Target, an ArnR1-like winged helix-turn-helix domain-containing protein from unclassified Candidatus Bathyarchaeota: MERRTRYDIYADILEVIMKRGVMGVTRISYGANLPVDRAKEALEFLSERGMVKEADYGGNRGYVITAKGGEYVTAHRTVKRFIDE

Starting antibody Fv (chains numbered sequentially; H: marks heavy-chain residues, L: light-chain residues, and target residues have no prefix): VH: EVQLQESGPSLVKPSQTLSLTCSVTGDSITEDFWSWIRKFPGNKLEYMGYISPNGNAGYHPSLKSRISITRDTSKNQHYLQLSSVTTEDTATYYCANGALYYWGEGTLVTVSA VL: DIVLTQSPATLSVTPGDSVSLSCRASQSIGGELHWYQQKSHESPRLLIKYASFRESGIPSRFSGSGSGTDFTLSINSVETEDFGMYFCQQSYSKPYTFGGGTKLEIK

Predicted complex (target, then binder):
């Protein structure tokens, strides 16, 4: 099994969040097959780049995908198709 | 898999309160936003409002004086109440999650004397 | 409220035709525009999120484009199962709003 690049991990996280109005770190970690610490690091990066935004989630930090996050997923799919060929 | 099902009366008299239930399976209602949407005759869709993971609701400004969205976390259900209905509230009512990805089947509510 | 204007109101086409459906926003919404299909007696089905992201399970003949105020849903080689209503929806600001819809019907 090949290891995911960090760009694959970002896309996986964004796709996991995309079907929800908000999602907490633990469920993101599970859905993207990442340890929680790794998911937090990726989410901080995605937030700094405007691909997710933070939202209140039962008194804790939750995440919502943005339009820029959606653009990333589409671009990543396009590159993946090209590279995997 | 998240599934949603609306239930409630199909006929309501003018001036009464329309009350609908959305039953959610496959996820806890504390883990997402949950929405109510209605489709009028003529295929016009209106986003009515939501309830947050914390139980806080937000409403379309045109409905704010007569709408209430609440929940019961022990039953994994959320509820729509719309007071003082008129025939113009006749619509198919849907519940959905916050991303509007998971939808219920919809329930037609007719407001008629 | 952000008004979404869809045009045309009705598109009559033959299976195999390629079509474009327009959605125009009353102010810039960036890329926060989503497309739904609704067939008779069914719930809306999300096709495209964020202008251009095609949801899993949606056929590749569907694609979305645009940003700001002008958005397009394209269907390359319409199939018989594609007939029905198409709605755009914005998530840029509350309240979320839908366009008036485009009916895609057989010619």
């Amino acid at each position: 099994m090949e290891r995911r690049t960090r760009y694959d991990i970002y896309a996986d996280i964004l796709e996991v969040i995309m079907k929800r109005g908000v999602m907490g770190v633990t469920r993101i970690s599970y859905g993207a097959n990442l340890p929680v610490d790794r998911a937090k690091e990726a989410l901080e990066f995605l937030s700094e780049r405007g691909m997710v935004k933070e939202a209140d989630y039962g008194g804790n930090r939750g995440y919502v995908i943005t339009a820029k996050g959606g653009e990333y997923v589409t671009a990543h799919r396009t590159v993946k198709r090209f590279i995997d060929e | 898999e998240v599934q949603l099902q609306e239930s409630g009366p199909s006929l309501v008299k003018p001036s009464q309160t329309l009350s609908l239930t959305c039953s959610v399976t496959g996820d806890s209602i504390t883990e997402d936003f949950w929405s109510w949407i209605r489709k009028f005759p003529g295929n016009k869709l209106e986003y009515m409002g939501y309830i947050s993971p914390n139980g806080n609701a937000g409403y379309h400004p045109s409905l704010k004086s007569r709408i209430s969205i609440t929940r019961d976390t022990s039953k994994n259900q959320h509820y729509l109440q719309l007071s003082s209905v008129t025939t113009e509230d006749t619509a198919t009512y849907y519940c959905a999650n916050g991303a509007l990805y998971y939808w219920g089947e919809g329930t037609l509510v007719t407001v008629s004397a | 409220d952000i008004v979404l204007t869809q045009s045309p109101a009705t598109l009559s086409v033959t299976p195999g035709d390629s079509v474009s459906l327009s959605c125009r926003a009353s102010q810039s919404i960036g890329g926060e525009l989503h497309w739904y299909q609704q067939k008779s007696h069914e719930s809306p089905r999300l096709l495209i999120k964020y202008a251009s992201f095609r949801e899993s399970g949606i056929p590749s003949r569907f694609s979305g484009s645009g940003s700001g105020t002008d958005f397009t849903l394209s269907i390359n080689s319409v199939e018989t199962e594609d007939f029905g209503m198409y709605f755009c929806q914005q998530s840029y600001s509350k309240p979320y709003t839908f366009g008036g819809g485009t009916k895609l019907e057989i010619k």

All structures and binding outcomes below were predicted by computer, not measured.

## Design 1: H:S52G

H:S52, in CDR-H2, had no steady contact with the target. Carrying H:S52G, the binder was predicted to bind about as well as the starting design, which remained the working design. The glycine made no steady contact either. H:D32 gained a salt bridge with R20 and H:F33 packed on G21, while H:N54 lost its hydrogen bond to the G58 backbone. The serine side chain appeared dispensable.

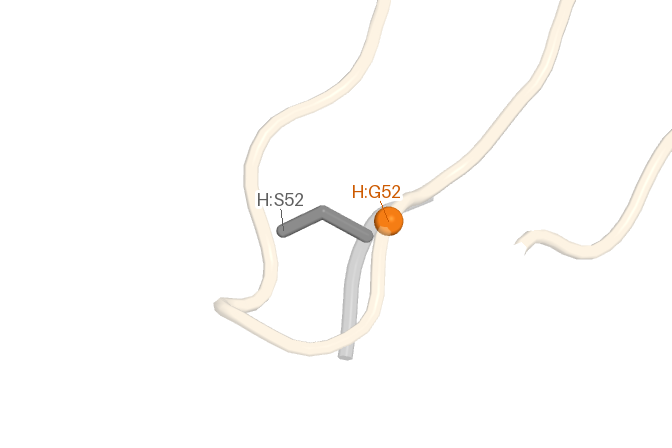
H:S52G, with no target residue near enough to draw; close-ups show the old side chain in gray, the new in orange and target residues in blue. These views use one predicted model apiece and draw its polar contacts as dashes; only those that persist from model to model count as bonds in the text.

## Design 2: H:D27Y

H:D27, in CDR-H1, formed salt bridges with the target's helical residues R20 and R27. The computed verdict on H:D27Y was a large loss in affinity, and the mutation was dropped. No reliable binding arrangement emerged. Tyrosine is bulky and neutral, and the arginines probably needed the negative charge it removed.

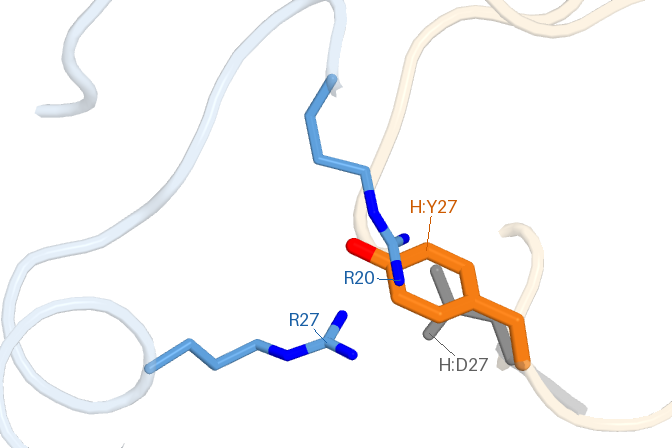
H:D27Y laid onto the earlier design's pose, with target R20 and R27.

## Design 3: H:D27V and L:S52T

H:D27V replaced the same arginine-pairing aspartate, while L:S52T changed a CDR-L2 serine that only grazed T74. The variant's modelled grip on the target was far looser than before, and neither mutation was kept. The binder could not be placed with confidence. Loss of the charge at H:27 would fit both this result and design 2, although a contribution from L:S52T could not be excluded.

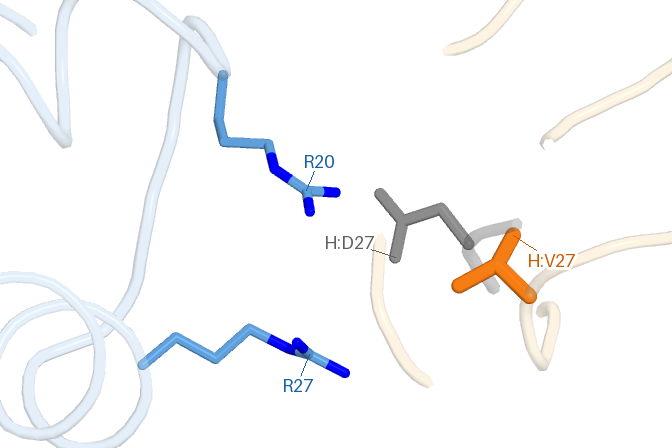
H:D27V with target R20 and R27.

## Design 4: H:E31W

H:E31, in CDR-H1, packed against R27, formed a salt bridge with it and hydrogen-bonded to Y57. Relative to the working design, H:E31W made a poorer predicted binder and was set aside. The tryptophan packed on T26 and R27, and its backbone bonded to Y57. H:D32 gained a salt bridge with R20, but the H:P53–V22, H:N54–D56 and H:A99–K19 contacts disappeared. The large ring apparently did not make up for the lost charge and disturbed neighbors.

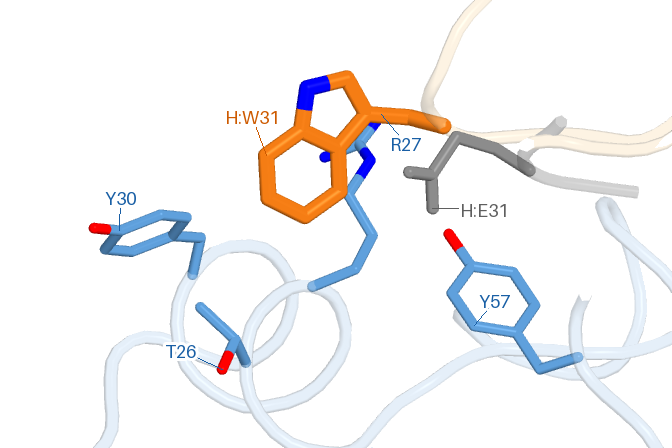
H:E31W with target T26, R27, Y30 and Y57.

## Design 5: L:Y50Q

L:Y50, in CDR-L2, hydrogen-bonded to the I65 backbone and packed on I65, T66, A67 and G70, where a target strand leads into a helix. With L:Y50Q, the binder was expected to bind far worse than the working design, which was retained. Its position on the target became uncertain. Glutamine can form hydrogen bonds, but probably could not replace the ring's broad packing surface.

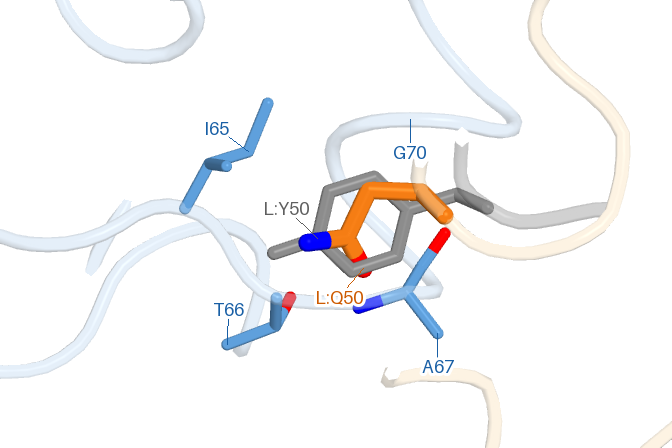
L:Y50Q with target I65, T66, A67 and G70.

## Design 6: H:N97G

H:N97, in CDR-H3, hydrogen-bonded to the K19 backbone. The prediction for H:N97G was a gain in affinity, and this variant became the working design. The glycine had no steady target contact. H:D32 gained a salt bridge with R20 and a hydrogen bond to the V22 backbone, and H:F33 packed on G21. H:A99 left K19 and R20, and H:N54 lost its bond to G58. Glycine may have let the loops settle more favorably, but similar gains had not helped design 1, so the contacts offered only a partial explanation.

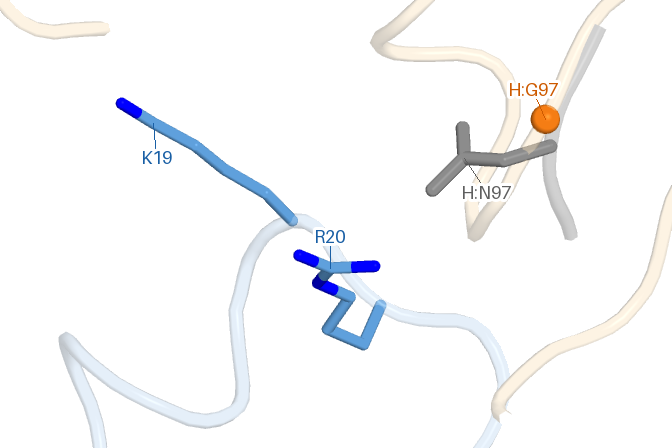
H:N97G with target K19 and R20.

## Design 7: H:G97A and L:G31N

H:G97A and L:G31N added side chains to glycines in CDR-H3 and CDR-L1, neither of which steadily touched the target. The variant's predicted hold was much weaker than before, so both glycines stayed. No dependable model of the complex resulted. Either position might have needed glycine's small size or backbone freedom, but their effects could not be separated.

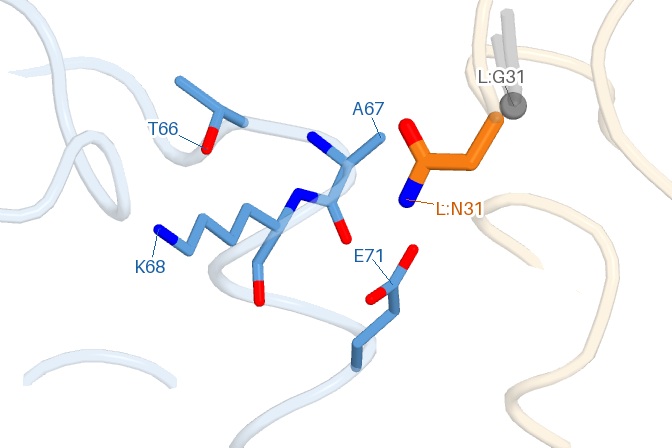
L:G31N laid onto the earlier design's pose, with target T66, A67, K68 and E71.

## Design 8: H:Y101F

H:Y101, in CDR-H3, packed on K19. Compared with the working design, H:Y101F gave a better predicted binder and was carried forward. The binder shifted, and the phenylalanine packed on R20. H:F33 met Y57, and the H:E31 backbone bonded to R27 and Y57. H:E31 lost its salt bridge, and H:D32 its bonds to the G21 and V22 backbones. Removing the hydroxyl may have allowed the ring to sit more comfortably against the arginine.

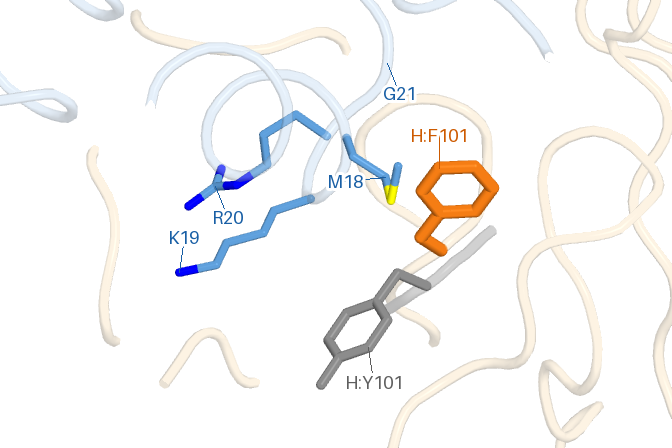
H:Y101F with target M18, K19, R20 and G21.

## Design 9: L:F53M

L:F53, in CDR-L2, packed on the helical residues M18, V73 and R77. Carrying L:F53M, the binder was computed to bind far worse, and the working design stood. Methionine still touched M18 and V73 and reached G70, but lost R77, while H:Y102 lost a hydrogen bond to the K19 backbone. Hydrophobicity alone seemed insufficient, perhaps because a flat, rigid ring spans this patch better than a flexible chain.

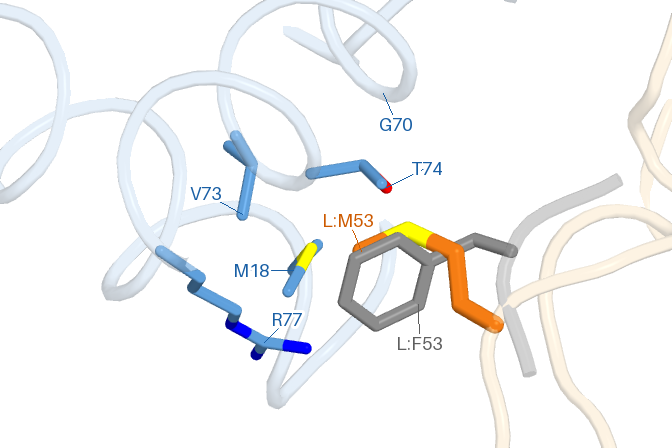
L:F53M with target M18, G70, V73, T74 and R77.

## Design 10: H:N54K

In the working design, H:N54 of CDR-H2 packed on the target loop residue G58 and hydrogen-bonded to its backbone. A large drop in affinity was predicted for H:N54K, which was not retained. Lysine kept the packing without the bond, and L:Y50 lost contact with V64. Designs 1 and 6 had tolerated losing that bond, so lysine's length or positive charge was the likelier cause.

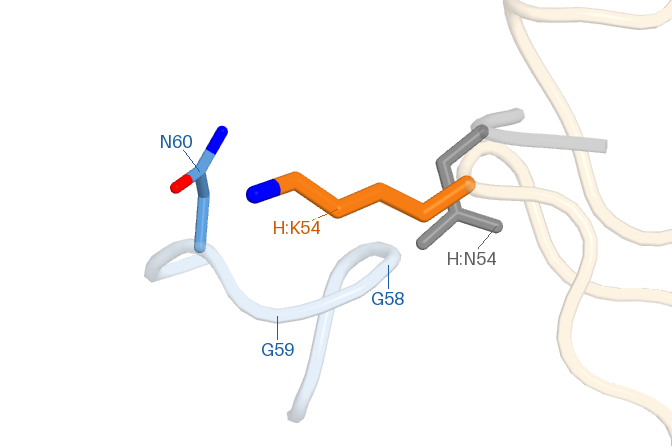
H:N54K with target G58, G59 and N60.

## Design 11: L:Y50K

By this stage, L:Y50 packed on M18, V64 and I65. The L:Y50K variant's modelled grip was far looser than before, and the tyrosine stayed. The binder found no convincing placement. Like glutamine in design 5, lysine put a flexible, polar-tipped chain on a largely nonpolar patch, suggesting again that the ring mattered.

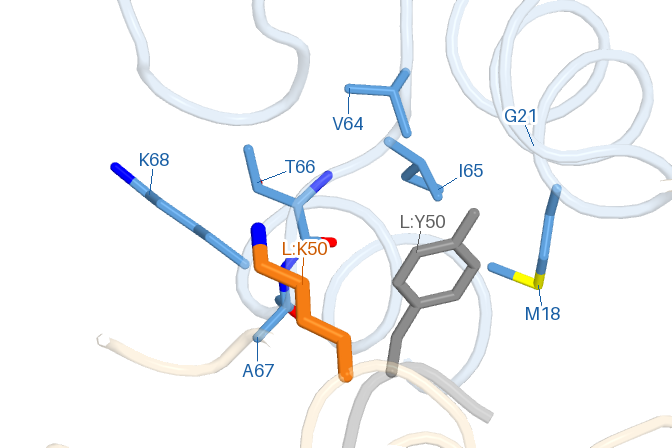
L:Y50K laid onto the earlier design's pose, with target M18, G21, V64, I65, T66, A67 and K68.

## Design 12: H:D32N

H:D32, in CDR-H1, packed on R20 and formed a salt bridge with it. Relative to the working design, H:D32N made a much poorer predicted binder and was discarded. Asparagine kept the packing but not the salt bridge. H:E31 lost bonds to R27 and Y57 while its backbone gained one to R20, H:Y102 left R20, and H:F33 touched V22. Because asparagine nearly matches aspartate in shape, the result pointed to the charge.

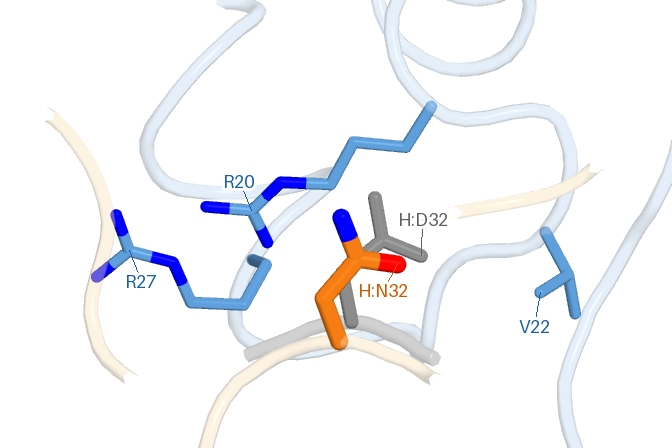
H:D32N with target R20, V22 and R27.

## Design 13: L:F53D

L:F53D put an aspartate in place of the ring lying across M18, V73 and R77. With this mutation, the binder was expected to bind far worse, and the working design was unchanged. No trustworthy interface was obtained. Although aspartate could in principle pair with R77, it is short and costly to bury against methionine and valine. As in design 9, the patch appeared to need the ring.

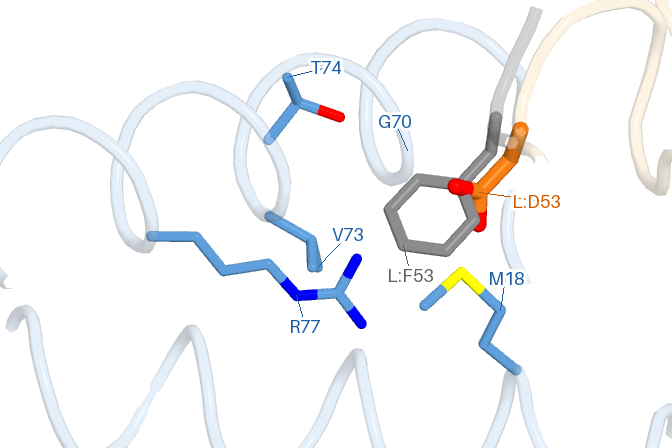
L:F53D with target M18, G70, V73, T74 and R77.

## Design 14: H:F101S

H:F101, introduced in design 8, packed on R20. The computed effect of H:F101S was a steep loss in affinity, so phenylalanine was kept. The way the binder sat on the target was left unresolved. Both tyrosine and phenylalanine had supported an interface, suggesting that serine was too small or polar to fill their place.

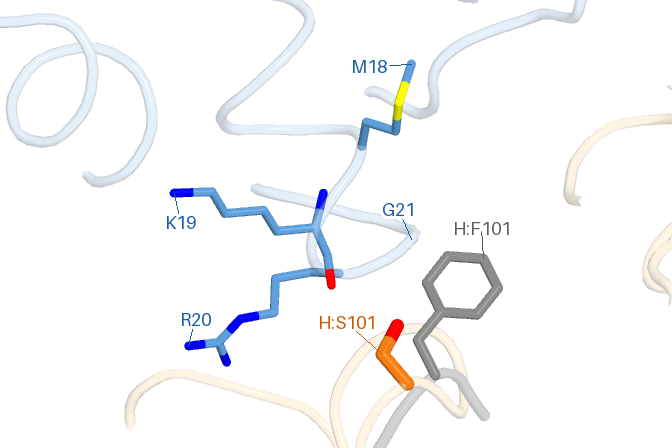
H:F101S laid onto the earlier design's pose, with target M18, K19, R20 and G21.

## Design 15: H:F33L and H:S52G

H:F33L changed a CDR-H1 residue that packed on Y57, and H:S52G removed a serine that now lightly brushed G58. The variant's predicted grip was tighter than before, and it became the working design. Leucine still packed on Y57, and glycine skimmed Y57 and G58. H:D32 replaced H:E31 in a hydrogen bond to Y57, H:Y50 packed on G58, and H:N54 left G58 to bond with N60. The smaller residues may have made room for this part of the target. H:S52G alone had been neutral, but in an earlier background, so neither mutation could be credited separately.

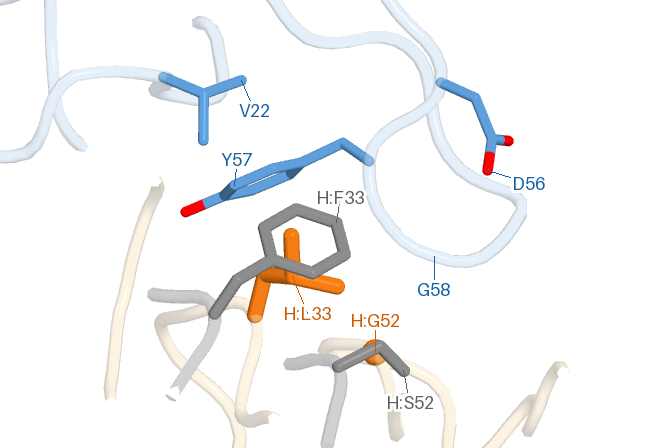
H:F33L and H:S52G with target V22, D56, Y57 and G58.

## Design 16: H:G98D

H:G98, in CDR-H3, made only glancing contact with R20 and V22. Against the working design, H:G98D gave a far poorer predicted binder and was dropped. The aspartate packed on V22 and formed no salt bridge with R20. The backbone hydrogen bond between H:A99 and R20 was lost, as were the H:Y50–G58 and L:E32–V64 contacts. A charged side chain beside valine probably crowded the loop out of position.

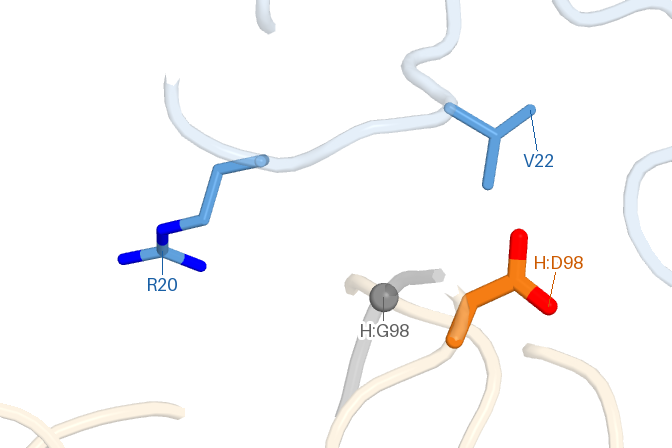
H:G98D with target R20 and V22.

## Final design

Design 15 was the best overall, combining H:F33L, H:S52G, H:N97G and H:Y101F. It was predicted to bind far better than the starting design, with a confidently modelled interface.

Final sequence: VH: EVQLQESGPSLVKPSQTLSLTCSVTGDSITEDLWSWIRKFPGNKLEYMGYIGPNGNAGYHPSLKSRISITRDTSKNQHYLQLSSVTTEDTATYYCAGGALFYWGEGTLVTVSA VL: DIVLTQSPATLSVTPGDSVSLSCRASQSIGGELHWYQQKSHESPRLLIKYASFRESGIPSRFSGSGSGTDFTLSINSVETEDFGMYFCQQSYSKPYTFGGGTKLEIK

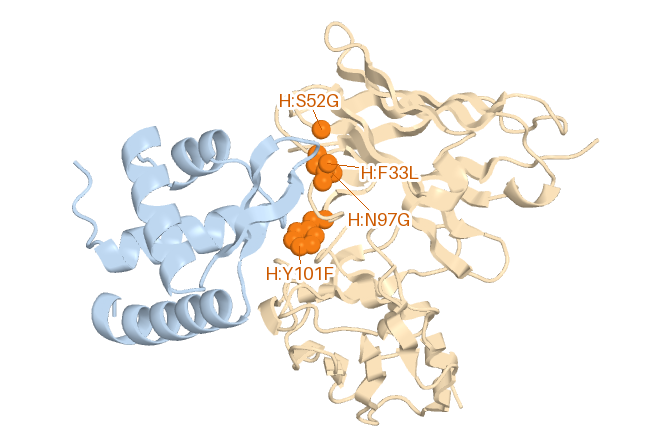
The final complex, with the target in pale blue, the binder in pale orange and side chains that differ from the start as orange spheres.

## What the predictions favored

At target R20 and R27, the predictions favored acidic partners: aspartate at H:27 for both arginines and at H:32 for R20. Glutamate was preferred to tryptophan at H:31, although its salt bridge did not persist. Phenylalanine at H:101 packed on R20 and G21 and outperformed tyrosine and serine.

The surface around M18 favored aromatic rings, with L:Y50 against M18, G21 and I65, and L:F53 across M18, G70, V73 and R77. Near Y57 and G58, the smaller H:L33 and H:G52 were favored as a pair, with H:N54 bonding to N60. In CDR-H3, glycine was preferred at H:97 and H:98. The final model also paired L:E32 with K53 and L:K94 with D56, though neither position was varied.

The predictions argued against neutralizing the CDR-H1 aspartates, replacing the interface rings at L:50, L:53 or H:101 with flexible or small polar side chains, placing lysine at H:54, and crowding V22 with an aspartate at H:98.